Editing a minibinder against a peptidase C39 domain

The starting design is a 74-residue minibinder that lays its second helix against a peptidase C39 domain-containing protein from Candidatus Pacearchaeota. Every structure and binding outcome described here comes from a computer prediction, not an experiment.

Target sequence: MVLEVPYHRQDKTYTCGPASLKMVLEFFGKILKEKTLARHLGTTKEGTRHTELINFARRKGFYCYVHEGASLHQLKHFIDMGLPAIVNYTEPSEDEGHYSVVVGHRKGGIIMHDPWNGEKFVIKEKDFQQRWHDHHRTFNCRGWILVLSKKRFSIGREFNPIKR

Starting binder: MTKEELKELVAKEVGKAKTEPEKNDYLFFFQEYLSKKGIDLEEVLANRELAEKSIKEFVKKLKEKGGKPYEVLK

Structure prediction before any mutation:
């Protein structure tokens, strides 16, 4: 199963966060330029913080499910519900901490719209599971996932939309 | 009760979930099980008897599926 998420390649080497969010927002019918998103997210050459992605999506009227320690089966469950997922993982081309959008899965494979590695980029399930982490001098995470929805989640750690 | 307390109660009834990732996984699929059954999570949190009954039903189904929580929904 592959969700129909519009693909967007990141404009800069450090804009995978804004690029990933752009694709998910467009899936929900909200069109914003990557440069605009990067500005609102406070994106720098060091990347984009998890909290900035979450808070921006909440300000745009989304419920956000956020978790560290998510399982591969939880990820697939969201895709099967028709919801694309933003993940923070160590991507295989450059071994860099990275944001990407999971849009599908198939036997033994995870299908991504990866802002760097390309549209419908397929990674082996075992490789993704081993790579589903990121560490930096100031943080370390494993199994990080962000899912946006127009409807309230019944599960996990949920963030409600921020009313204006 | 809190979601944290529910997590621990589910893990206790499952009996094998020792790590936080395992407990979170069982809680995740238990909550989806409630949703599929039309049972309101807030009612479960407010009613321990309903919570315990619901958890036992989930665990029974879990055992039928070989201990694989993601199979309970299928």
């Amino acid at each position: 199963m592959v969700l129909e998420v519009p693909y967007h390649r990141q404009d800069k080497t450090y804009t995978c966060g804004p690029a990933s969010l752009k694709m998910v927002l467009e899936f929900f019918g909200k069109i914003l330029k990557e440069k605009t998103l990067a500005r609102h997210l406070g994106t720098t050459k060091e990347g984009t913080r998890h909290t900035e992605l979450i808070n921006f999506a909440r300000r745009k009227g989304f419920y956000c499910y956020v978790h560290e320690g998510a399982s591969l089966h939880q990820l697939k469950h969201f895709i099967d519900m028709g919801l694309p997922a933003i993940v923070n993982y160590t991507e295989p081309s450059e071994d860099e901490g990275h944001y990407s959008v999971v849009v599908g899965h198939r036997k033994g494979g995870i299908i991504m719209h990866d802002p760097w590695n390309g549209e419908k980029f397929v990674i082996k399930e075992k490789d993704f599971q081993q790579r589903w982490h990121d560490h930096h001098r100031t943080f370390n995470c494993r199994g990080w996932i962000l899912v946006l929805s127009k409807k309230r989640f019944s599960i996990g750690r949920e963030f409600n939309p921020i009313k204006r | 009760m809190t979601k944290e307390e529910l997590k621990e109660l589910v893990a206790k009834e499952v009996g094998k979930a020792k790590t936080e990732p395992e407990k979170n996984d069982y809680l995740f699929f238990f909550q989806e099980y409630l949703s599929k059954k039309g049972i309101d999570l807030e009612e479960v949190l407010a009613n321990r008897e309903l919570a315990e009954k619901s958890i036992k039903e989930f665990v029974k189904k879990l055992k039928e599926k070989g201990g694989k929580p993601y199979e309970v929904l299928k």

Along that helix, binder F28 nestles among target Y65, Q74, H77, F78 and I155, while binder F29 lies against target H73, Q74 and H77. Binder D25 hydrogen-bonds to target S71 and Q74, and binder E32 to target H77 and S154. Binder N24, Q31 and Y70 rest against target H67, I155 and H73, respectively, and binder K3 hydrogen-bonds to the backbone of target G156. All edits are to the binder, and each mutant is made from the best design so far and compared with it.

1. Could N24D weaken the interaction with the target? Yes, it is predicted to. Binder N24 rests against target H67, and aspartate keeps its shape while adding a negative charge. The mutant has no reliable placement on the target, so there are no new contacts to explain the loss. The starting design stays.

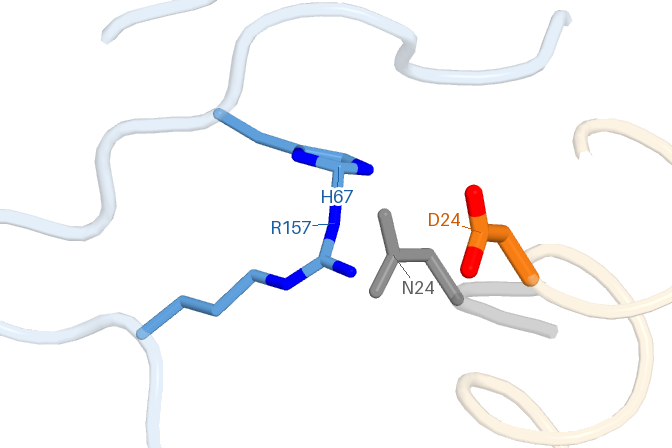
N24D near target H67 and R157, with the old side chain gray, the new one orange and target residues blue. Here and below, any dashes link polar atoms that lie close in one sampled model; the text goes by what most predictions agree on, which may be fewer bonds.

2. Is F28E+Q31L a stronger binder than the best design so far? No, it is predicted to be weaker, and its position becomes uncertain. Glutamate puts a charge where the binder's ring fills a largely aromatic, nonpolar patch, which is probably costly. Leucine also replaces the glutamine beside target I155, however, so the effects cannot be separated.

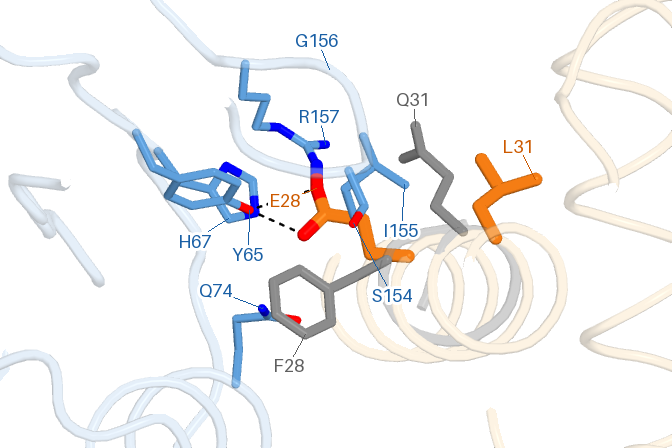
F28E+Q31L with target Y65, H67, Q74, I155 and R157.

3. Is E32S+S35E beneficial, detrimental or neutral? Detrimental, in the prediction. Serine is probably too short to keep binder E32's hydrogen bonds to target H77 and S154, while the second edit adds bulk and charge where binder S35 only grazes target S154. With no dependable model of the complex, either could be responsible.

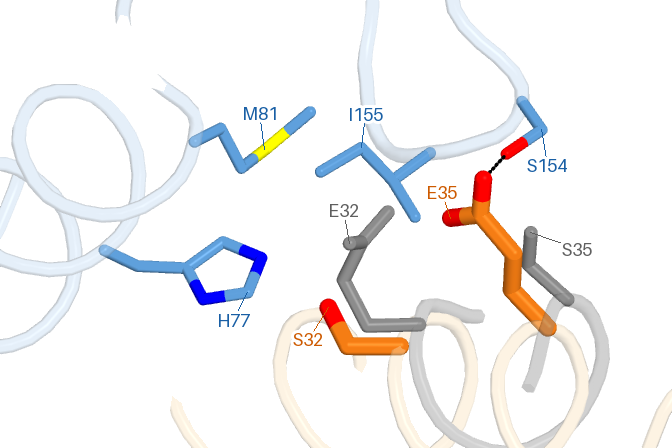
E32S+S35E with target H77, M81, S154 and I155.

4. Does F28Y+Q31R outperform the best design so far? No, it is expected to bind less well, and it finds no convincing fit. Tyrosine keeps the binder's ring but adds a hydroxyl that the patch around target F78 may not accommodate. Arginine brings a positive charge beside target I155, another possible cost.

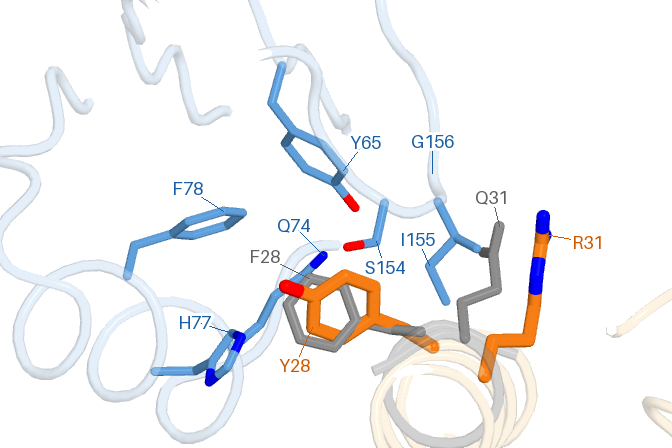
F28Y+Q31R with target Y65, Q74, H77, F78 and I155.

5. Might L41Q+Y70N loosen the binder's hold? Yes, the modelled binding is weaker, and the placement is unclear. Binder L41, on the third helix, just brushes target S154, and binder Y70 leans on target H73 from a loop. Both become polar amides, which could cost nonpolar contact with the target or within the binder itself.

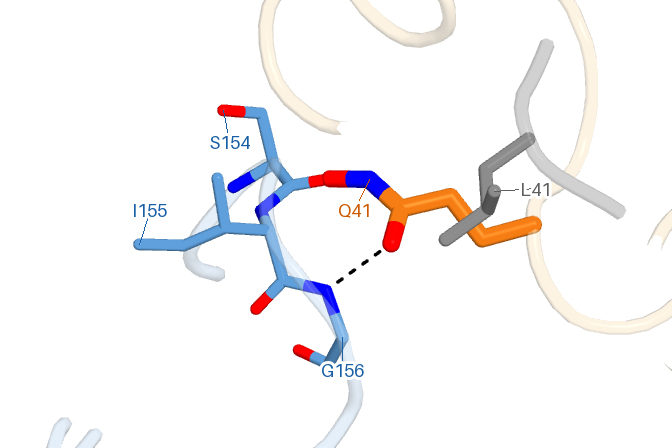
L41Q with target S154, I155 and G156.

6. Does N24G+L41F bind more strongly? No, predicted binding drops, and no trustworthy arrangement emerges. Glycine removes the binder side chain that meets target H67 and tends to destabilize helices. Phenylalanine adds bulk at the edge near target S154. Neither effect is tested alone.

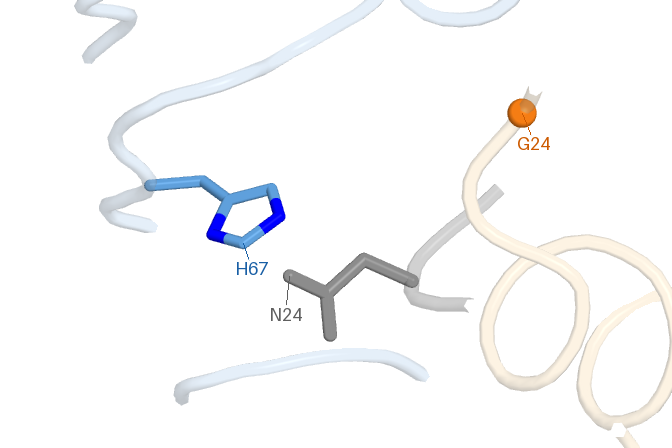
N24G beside target H67, with the mutant laid onto the earlier design's pose.

7. Does D25E+Y70F help, hurt or make no difference? It is predicted to hurt, leaving the binder without a settled position. Glutamate keeps binder D25's charge but may overshoot its hydrogen-bond partners, target S71 and Q74. Phenylalanine also strips the hydroxyl from the binder's ring beside target H73. The starting design is still the best design so far.

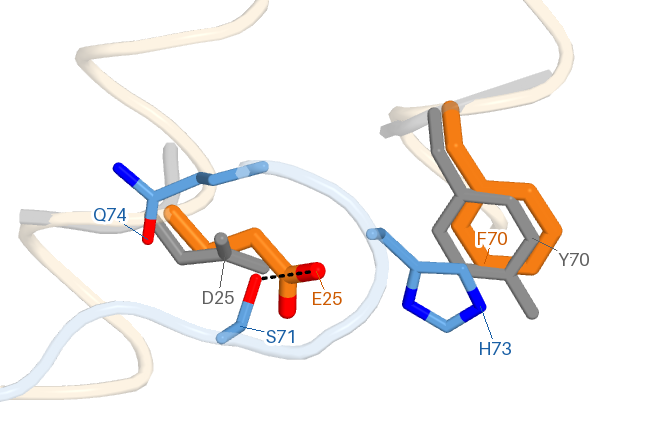
D25E+Y70F with target S71, H73 and Q74.

8. Is it fair to say that N24D+E32A outperforms the starting design? Yes, it is predicted to bind better, and both edits carry forward. Binder D24 forms a salt bridge with target R157. Binder A32 gives up the glutamate's hydrogen bonds but still touches target H77, and binder Y70 gains contact with target K76 and H77 and a hydrogen bond to target D80. Since N24D alone loses ground, alanine may let the helix settle where the salt bridge can form, though E32A is not tested by itself.

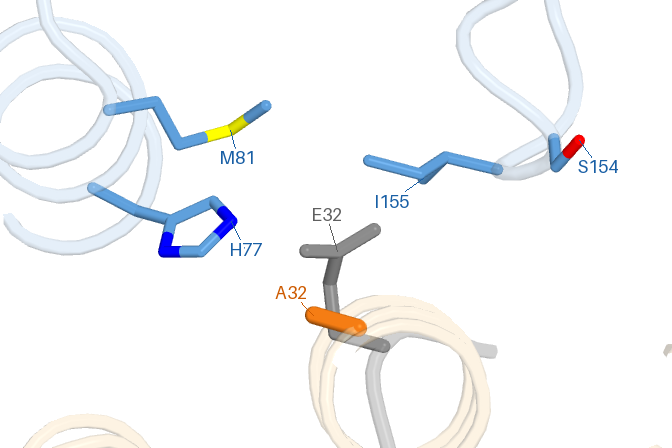
E32A with target H77, M81, S154 and I155.

9. Could D24Y+D25Q weaken the interaction? Yes, predicted binding falls sharply, and the binder cannot be placed with confidence. Tyrosine cannot make the salt bridge to target R157, and glutamine changes both the reach and the charge of the group bonded to target S71 and Q74. Losing both aspartates plausibly unmoors this end of the helix.

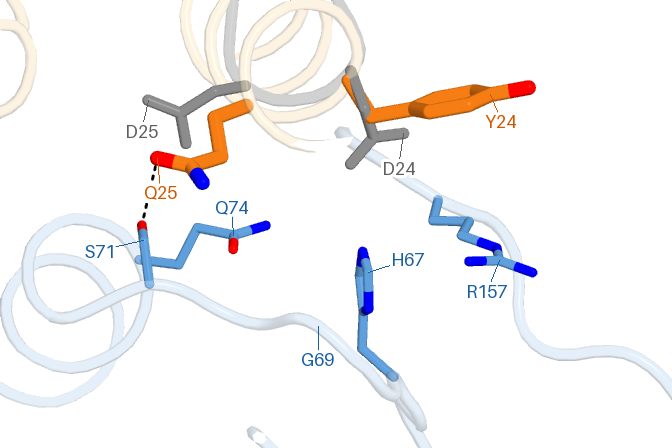
D24Y+D25Q with target H67, S71, Q74 and R157.

10. Is K74S a stronger binder than the best design so far? No, it is computed to be weaker. Binder K74 only skims target D80, and serine makes no lasting contact. Binder Y70 also loses its contacts with target K76, H77 and D80. The lysine's positive charge may help draw this loop toward the target's aspartate.

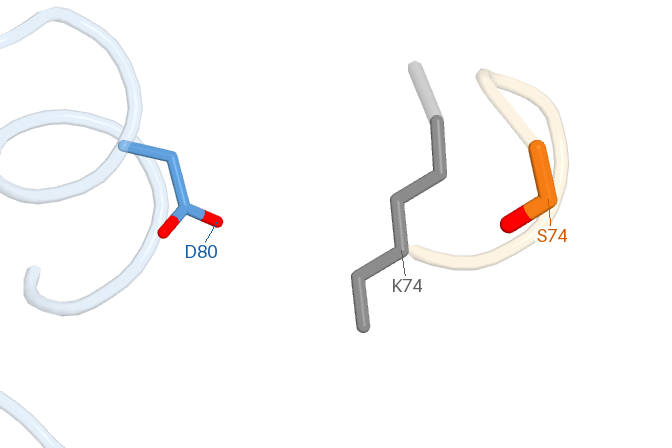
K74S near target D80.

11. Is F28E+Y70F a gain, a loss or neither? A large predicted loss, with no credible docking. Glutamate again replaces the binder's ring among target Y65, Q74, H77, F78 and I155, and phenylalanine cannot make binder Y70's hydrogen bond to target D80. The lost ring seems the likelier cause, but the pair cannot establish that.

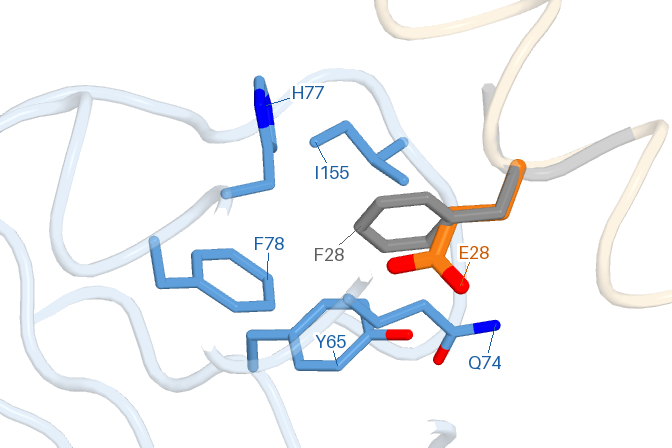
F28E among target Y65, Q74, H77, F78 and I155, with the mutant laid onto the earlier design's pose.

12. Does K3D+P21M improve on the best design so far? Yes, predicted binding is far better, and both edits are kept. Binder K3 by now only brushes target I155 and G156, and D3 lightly touches target R157. Binder position 21 makes no steady contact before or after. Elsewhere, binder D24 gains contact with target H67 and a hydrogen bond to target Q74, while binder Y70 lets go of target K76, H77 and D80. The charge reversal may suit the target's arginine, or methionine may reshape the start of the second helix, but the edited residues' own contacts do not explain so large a gain.

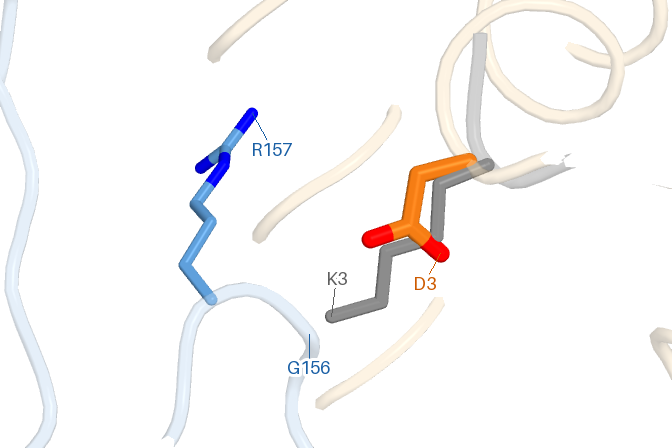
K3D near target G156 and R157, with the old binder laid onto the new pose.

13. Might D25P+L73V weaken binding? Yes, and greatly, according to the prediction. Proline loses binder D25's hydrogen bonds to target S71 and Q74 and may distort the helix. Binder D24 also loses hydrogen bonds to target H67 and Q74, and binder F28 parts from target I155. Valine, like the leucine before it, merely grazes target H77. Binder Y70 regains its bond to target D80, evidently without making up the loss.

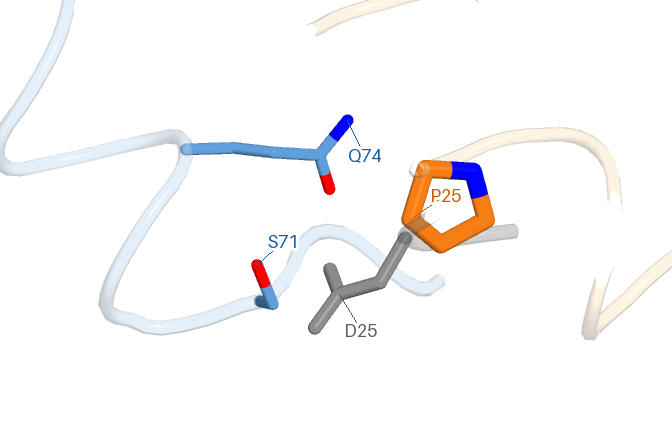
D25P with target S71 and Q74.

14. Is Q31W the stronger binder? Yes, it is predicted to be, and it becomes the best design so far. Binder Q31 touches target I155 and, at this stage, hydrogen-bonds to the backbone of target G156. Tryptophan trades that bond for a broad ring lying across target I155, G156 and R157. This single edit suggests that covering the target's loop is worth more than the polar bond.

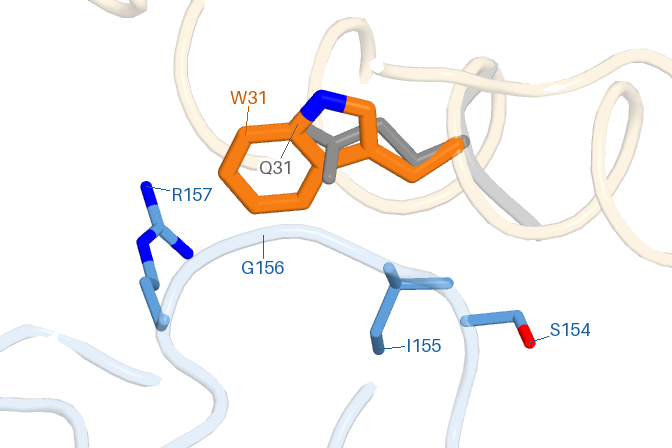
Q31W with target S154, I155, G156 and R157.

15. Is F28Q beneficial, detrimental or neutral? Strongly detrimental to predicted binding, and the complex loses any well-defined arrangement. This time binder F28 changes alone, and the replacement is uncharged. The patch around target Y65, F78 and I155 therefore appears to need the nonpolar ring itself, in keeping with the earlier glutamate and tyrosine mutants.

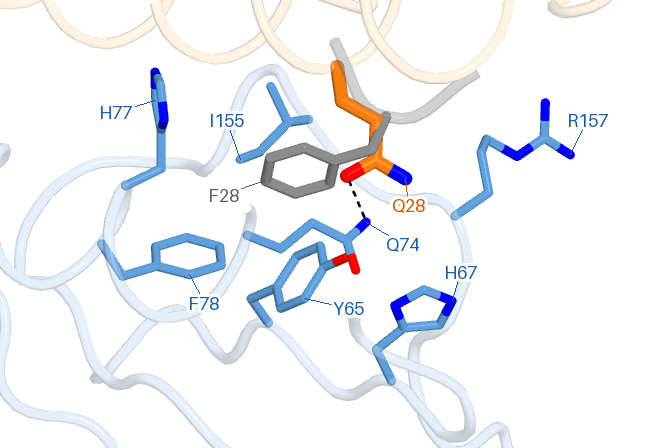
F28Q with target Y65, Q74, H77, F78 and I155.

16. Can D24T be said to outperform the best design so far? No, it is expected to bind far less well. Threonine still rests against target H67 but loses the aspartate's hydrogen bonds to target H67 and Q74 and its salt bridge to target R157. Binder W31 slips off target R157, and binder L41 off target I155. The carboxylate seems to organize the contacts around it.

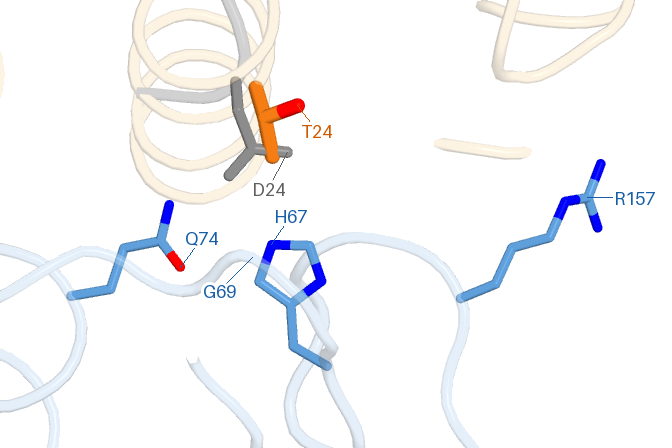
D24T with target H67, G69, Q74 and R157.

17. Could L27E weaken the interaction? Yes, the prediction is for weaker binding. Binder L27 scarcely reaches target R157, whereas glutamate forms a salt bridge with it, so the contacts do not account for the loss. Perhaps the arginine, already paired with binder D24, gains little from another acid, or the leucine supports the binder's fold.

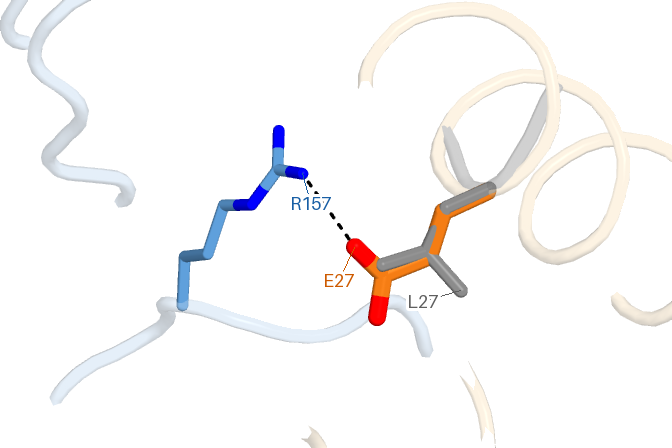
L27E beside target R157.

18. Does D25E+L73M bind more tightly? No, it is predicted to be much weaker. Glutamate keeps the hydrogen bond to target S71 but loses the one to target Q74, while methionine stays at the fringe of target H77. The whole binder shifts: its D24 loses hydrogen bonds to target H67 and Q74, and its W31 leaves target G156 for M81 and F153. The longer acid may push the helix out of place, though the methionine could contribute.

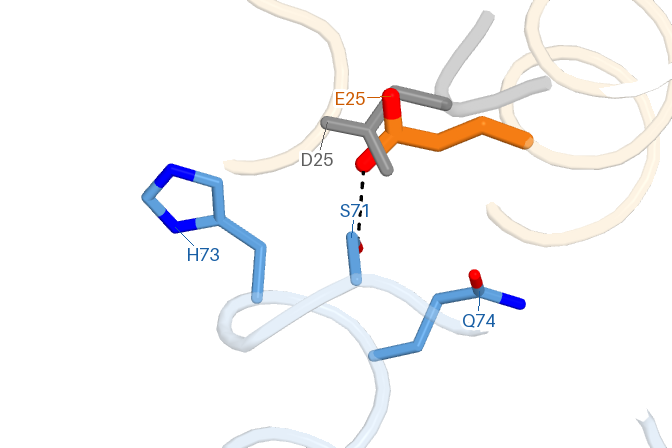
D25E with target S71, H73 and Q74.

19. Does F29Q help, hurt or change nothing? It is predicted to hurt badly, leaving no reliable bound position. Binder F29 lies along target H73, Q74 and H77, and glutamine offers no flat ring to set against those histidines. Although its neighbors are polar, this site appears to favor an aromatic face.

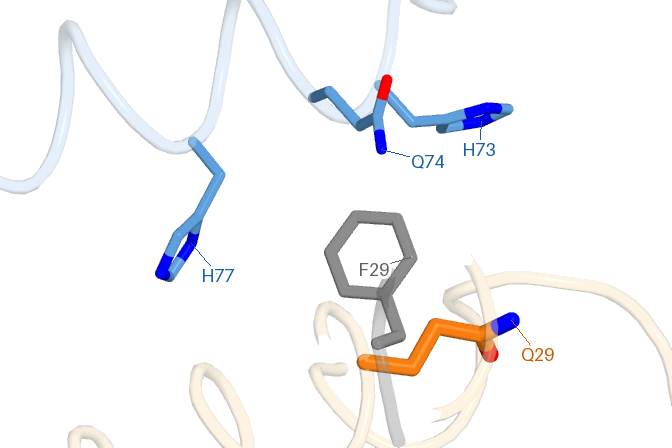
F29Q with target H73, Q74 and H77.

The best design overall is mutant 14, which carries K3D+P21M+N24D+Q31W+E32A. It is predicted to bind far better than the starting design, with a confidently modelled interface.

Final binder: MTDEELKELVAKEVGKAKTEMEKDDYLFFFWAYLSKKGIDLEEVLANRELAEKSIKEFVKKLKEKGGKPYEVLK

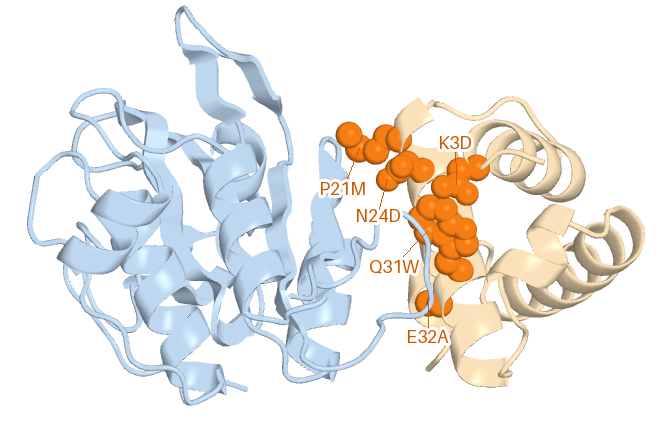
The final complex, with the target pale blue, the binder pale orange and the side chains that differ from the start as orange spheres.

For this target, the predictions favor a helix that presents aromatic rings next to short acids. Binder F28 fills the patch formed by target Y65, Q74, H77, F78 and I155, binder F29 covers target H73, Q74 and H77, and binder W31 spans target I155, G156 and R157. Binder D24 links target H67, Q74 and R157, while binder D25 bonds to target S71 and Q74. At the margins, binder L41 meets target I155 and binder Y70 meets target H73.

The predictions also favor the binder's A32 together with D24, and its D3 together with M21, though neither pair's gain can be credited to one edit. They argue against polar replacements at binder positions 28 and 29, against giving up aspartate at 24 in the final setting, and against shortening the binder's K74. Every mutant that changes binder D25 also fares worse, although each carries a second edit. Finally, an extra salt bridge is no guarantee of better predicted binding, as glutamate at binder position 27 shows.